The target was a bacterial 1,4-alpha-glucan branching enzyme.

Target sequence: MAQANKITDHDRIRRWAEERGGRPARVRDTAGRGGGGVLRFDFQEKDEALEEIPWDEFFRIFDENKLALLEQDETASGKTSRFSKFVNR

Starting nanobody, numbered sequentially along the chain: QVQLVESGGGLVQPGGSLRLSCAASGSISSFNSIGWYRQAPGEQRESVASMYSRGSTSYADSVKGRFTISRDNAKNTVALQMNSLKPEDTAVYYCHAIKGKYDELDDYWGQGTQVTVSS

All structures and effects described here came from computational prediction and may not reflect real binding.

The first mutant, S58Y with Y102H, was built from the starting nanobody and was predicted to be the stronger binder. In CDR2, Y58 lay against target R15, as the serine had. In CDR3, H102 kept the backbone hydrogen bond to target R82. An aromatic ring may cover the arginine better than a small serine, but the contact partners were unchanged, and neither replacement could be credited alone. This mutant became the working design.

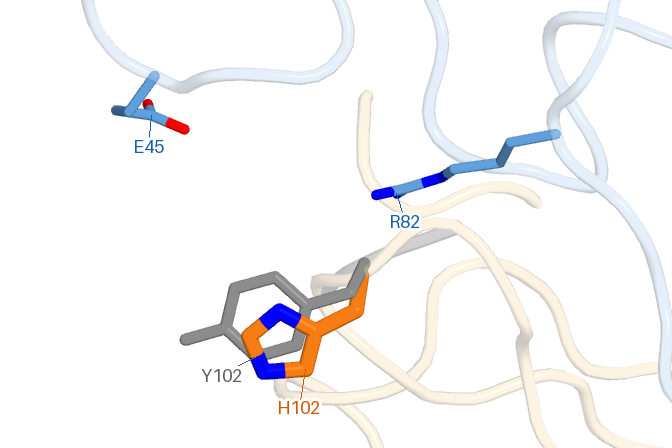
Binder replacement Y102H is shown near target E45 and R82, with the old side chain gray, the new one orange and target residues blue. Here and below, any dashes link polar atoms that lie close in one sampled model; the description keeps to bonds found in a majority of the models.

The pair S33Y and D106L caused a large reduction in computed affinity. Binder S33 had touched target E19 and hydrogen-bonded to its backbone, while binder D106 had formed a salt bridge with target K79. The mutant could not be placed reliably on the target and was set aside. Leucine cannot form that bridge, and tyrosine may have been too large for the serine's place.

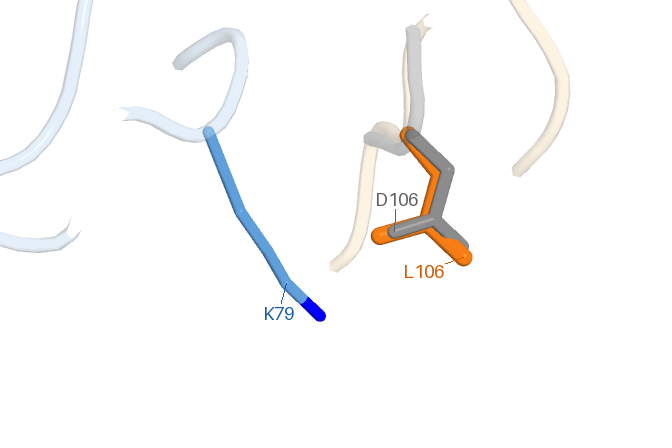
Binder D106L is overlaid on the earlier pose beside target K79.

In the modelled complex, the mutant carrying Y58Q and L105W bound far less favorably than the working design. Binder L105 had nestled among target R20, T80 and R82, with a hydrogen bond joining its backbone to that of T80. No dependable structure emerged, but tryptophan plausibly crowded this site, while glutamine removed the ring that had rested on target R15.

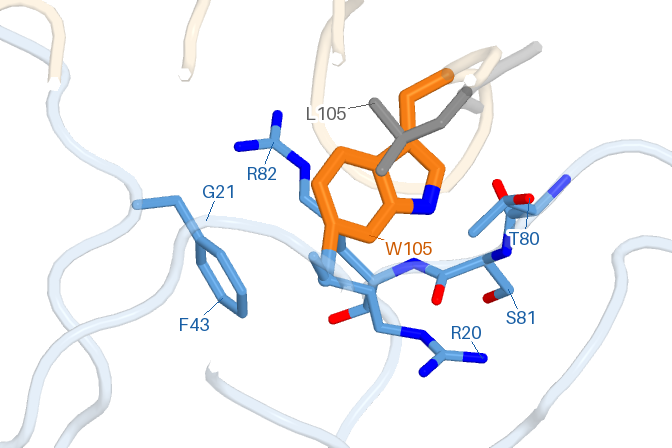
Binder L105W is shown with target R20, G21, F43, T80, S81 and R82.

Together, N32W and D103E were estimated to boost binding. In CDR1, W32 retained the asparagine's contacts with target R20 and G21 and also reached target Q44. Binder E103 preserved the main-chain hydrogen bond with target R82, although binder K101 lost its own backbone bond to that residue. The broader surface of tryptophan offered a likely explanation, but its effect was not isolated. Both replacements entered the working design.

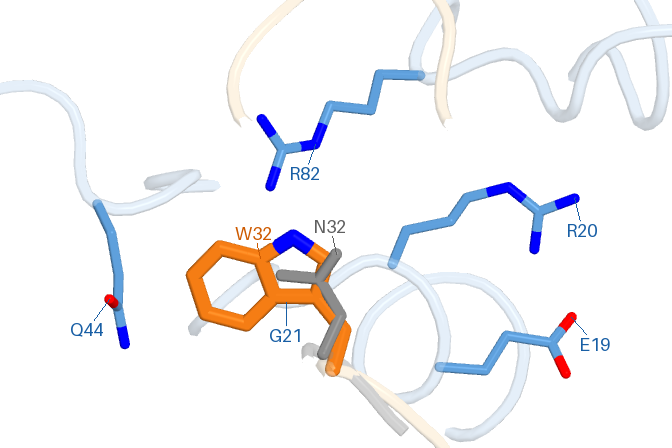
Binder N32W is shown with target E19, R20, G21, Q44 and R82.

With G100D present, the binder's hold was expected to loosen greatly. The glycine had only grazed target R82, whereas aspartate formed a salt bridge with it, and new contacts appeared elsewhere too. However, binder H102 and E103 both lost their backbone hydrogen bonds to R82, and binder E104 lost contact with target T75. Glycine can adopt conformations that other residues resist, so it may have let CDR3 lie closely along the target. G100 was retained.

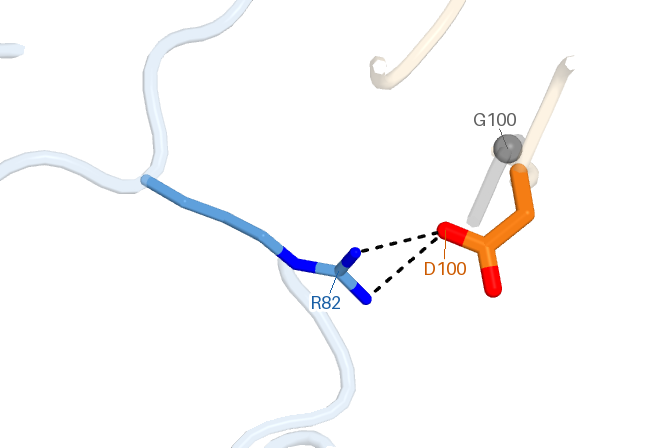
Binder G100D is shown beside target R82.

A mutant with H102Y and L105A was built from the working design and was predicted to be much the weaker binder. Its position on the target was uncertain. Tyrosine at binder position 102 had supported the backbone bond to target R82 in the starting nanobody, so suspicion fell on the alanine, whose methyl group could replace little of leucine's packing against target R20, T80 and R82.

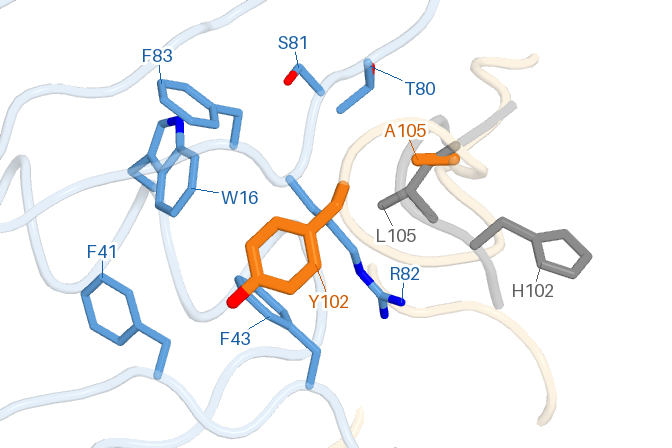
Binder L105A and H102Y are overlaid on the earlier pose near target W16, F41, F43 and T80 through F83.

Combining Y52H with Y58E sharply reduced predicted affinity and left no trustworthy complex. Binder Y52 had hydrogen-bonded to target R15 and lain against E18 and E19 on the same helix, while binder Y58 had also touched R15. Glutamate might seem a natural partner for arginine, but any attraction apparently failed to make up for removing both tyrosines.

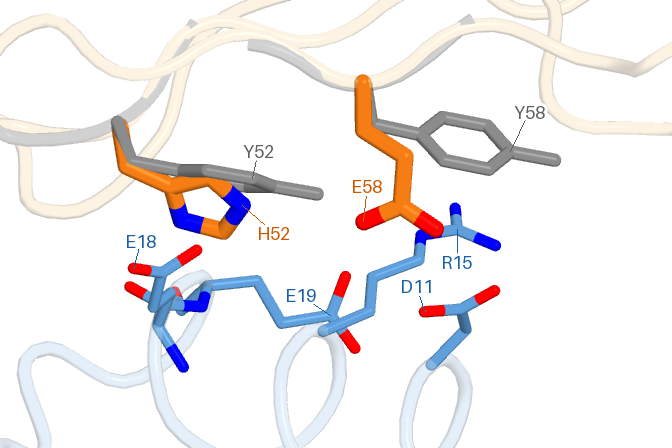
Binder Y52H and Y58E are overlaid on the earlier pose near target D11, R15, E18 and E19.

When modelled with the target, the single mutant Y52R bound far less favorably than the working design. Arginine offered a charge complementary to target E18 and E19, yet no convincing arrangement was found. The site probably suited tyrosine's flat ring and hydroxyl group, and nearby target R15 may have repelled another positive charge.

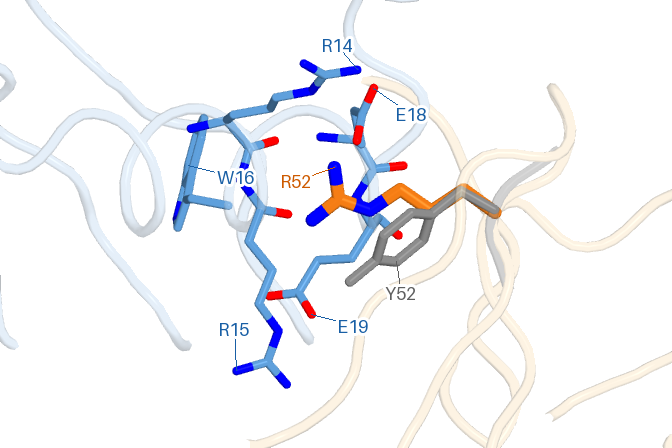
Binder Y52R is overlaid on the earlier pose near target R14, R15, W16, E18 and E19.

The replacements R54K and G100N were estimated to diminish binding severely. Binder R54 had formed a salt bridge with target E52 while pressing against the similarly charged target R23. Lysine preserved the positive charge, whereas asparagine removed the glycine beside target R82. A distorted CDR3 would be consistent with G100D, but the complex was too uncertain to show the cause.

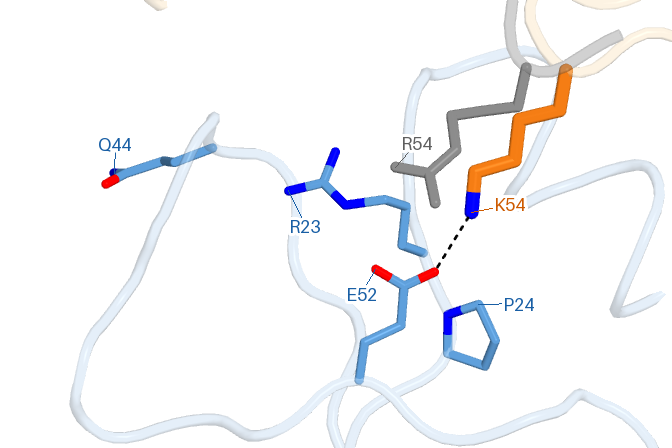
Binder R54K is shown with target R23, P24, Q44 and E52.

With S56G and E104R in place, the binder's grip was expected to slacken greatly, and its placement became unreliable. Glycine removed the hydroxyl that had bonded to target E18. Binder E104 had contacted target T75 and K79 and hydrogen-bonded to target S77, so reversing its charge probably introduced repulsion from the lysine.

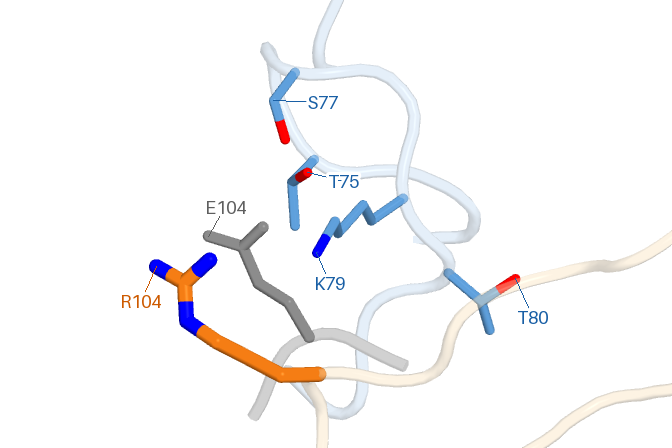
Binder E104R is overlaid on the earlier pose near target T75, S77, K79 and T80.

The R54E mutant, built from the working design, was predicted to be neither appreciably stronger nor weaker. Glutamate gave up the salt bridge to target E52 and formed one with target R23, turning a likely repulsion into an attraction. Binder H102 also gained hydrogen bonds to target E45. These gains and losses apparently balanced, and the replacement was not kept.

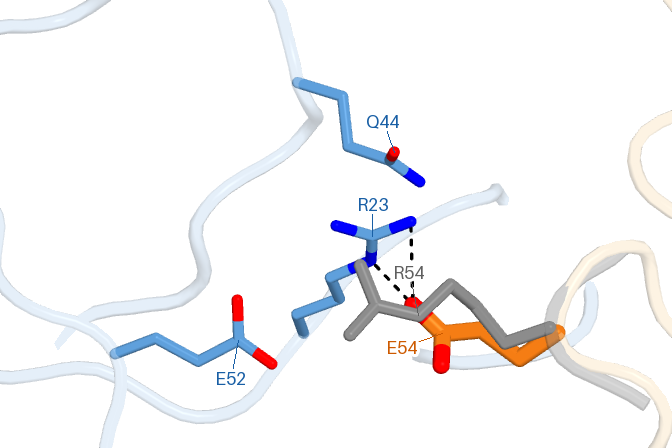
Binder R54E is shown with target R23, Q44 and E52.

Introducing R54W with I98Y lowered computed affinity by a wide margin. Tryptophan could not maintain the salt bridge to target E52, and tyrosine put a large ring where binder I98 had fitted against target E19. Either residue may have been too bulky, but no reliable structure was available to distinguish their effects.

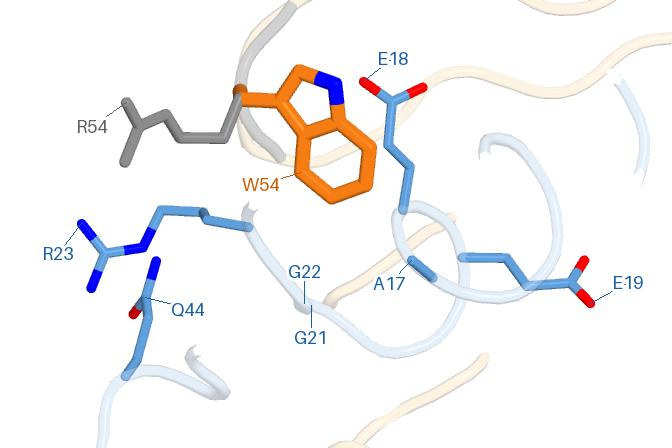
Binder R54W is overlaid on the earlier pose near target E18, E19, G21, R23 and Q44.

In the computed complex, the mutant with Y58I and I98V bound far less favorably than the working design. Binder I58 touched target R14 as well as R15, and binder V98 still met target E19. Target R15 gained a hydrogen bond to the backbone of binder Y59 but lost one to S47 in the binder's framework. These modest changes did not explain so large a decline.

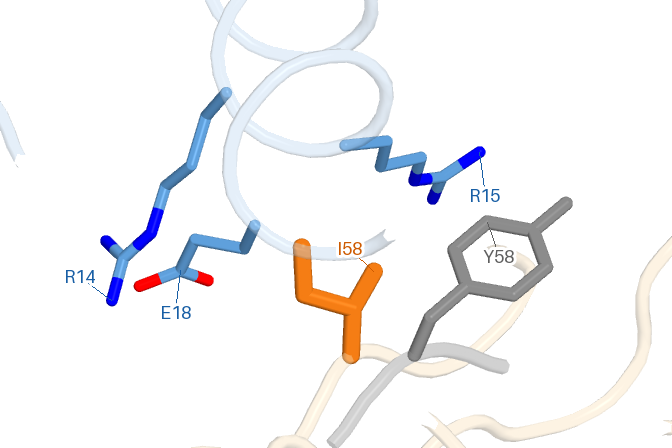
Binder Y58I is shown with target R14, R15 and E18.

On its own, R54S was estimated to improve binding. Serine relinquished the contacts with target R23 and E52 and instead hydrogen-bonded to target E18. Binder H102 gained hydrogen bonds to target E45, but these had also appeared with R54E without a net benefit. The advantage therefore seemed to lie in a small polar side chain that engaged the helix while sparing R23 a positive neighbor. S54 joined the working design.

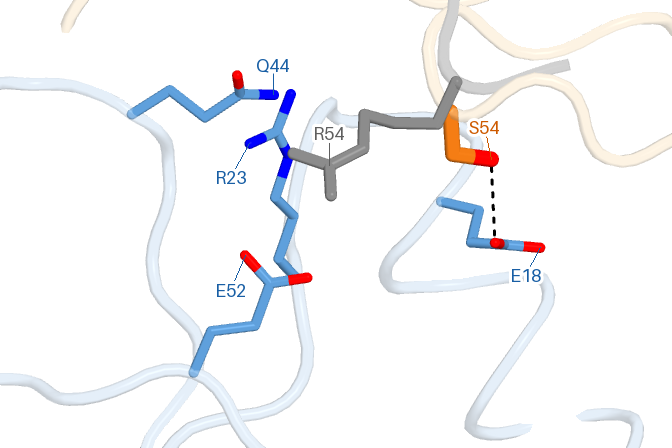
Binder R54S is shown with target E18, R23, Q44 and E52.

Once W32Q and G100Q were introduced, the binder's hold was expected to weaken greatly. Binder Q32 still touched target R20 and G21 but no longer reached target Q44. Binder Q100 hydrogen-bonded to target R82, and binder E104 gained a salt bridge with target K79, yet binder H102 lost its bonds to target E45 and R82. As with G100D, a new contact at position 100 came with losses farther along the loop.

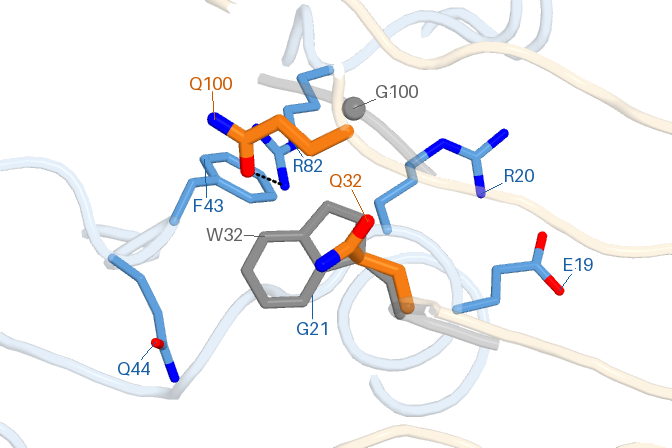
Binder W32Q and G100Q are shown with target E19, R20, G21, F43, Q44 and R82.

A mutant with S56L and L105G was made from the working design and was predicted to be by far the weaker binder, with no well-defined placement. Leucine could not reproduce the hydrogen bonds from binder S56 to target R14 and E18. Glycine left no side chain to rest against target R20, T80 and R82. Either loss could have contributed, and neither replacement was kept.

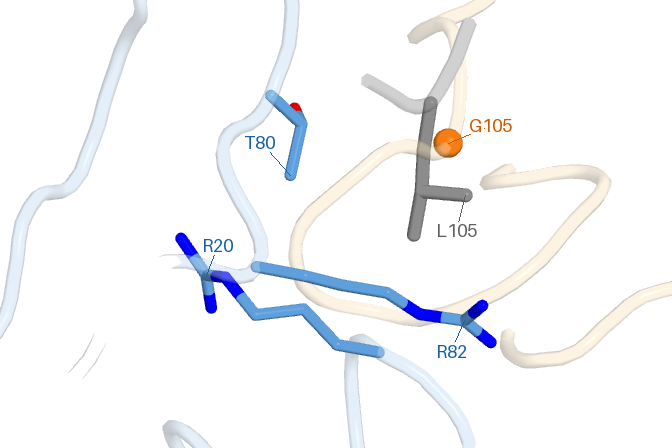
Binder L105G is overlaid on the earlier pose near target R20, T80 and R82.

The best design overall carried N32W, R54S, S58Y, Y102H and D103E. Its interface was modelled with confidence, and it was predicted to bind far better than the starting nanobody.

Final sequence: QVQLVESGGGLVQPGGSLRLSCAASGSISSFWSIGWYRQAPGEQRESVASMYSSGSTYYADSVKGRFTISRDNAKNTVALQMNSLKPEDTAVYYCHAIKGKHEELDDYWGQGTQVTVSS

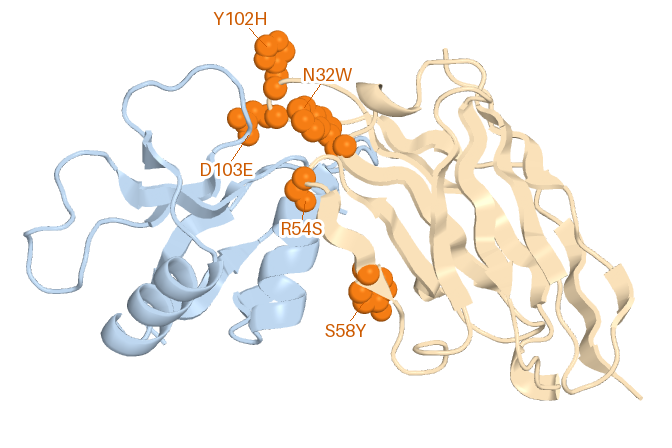
The whole final complex is shown with the target pale blue, the binder pale orange and side chains that differ from the start as orange spheres.

Against the target helix bearing R14, R15, E18 and E19, the predictions favored uncharged binder residues: tyrosines at 52 and 58, small serines at 33, 54 and 56, and isoleucine at 98. Beside it, they favored a broad tryptophan at binder position 32, reaching target Q44. Along the target loop from T75 to R82, they favored a CDR3 with glycine at 100, backbone hydrogen bonds from 102, 103 and 105, a medium-sized hydrophobic leucine at 105, and acidic residues at 104 and 106 near target K79.

The clearest changes to avoid in the binder were arginine at 52 and aspartate at 100, each tested alone. Paired replacements argued more tentatively against other side chains at 100, larger or smaller residues at 105, added bulk at 33 or 98, and loss of the negative charges at 104 and 106. Overall, the predictions favored preserving close packing and backbone hydrogen bonds over adding salt bridges.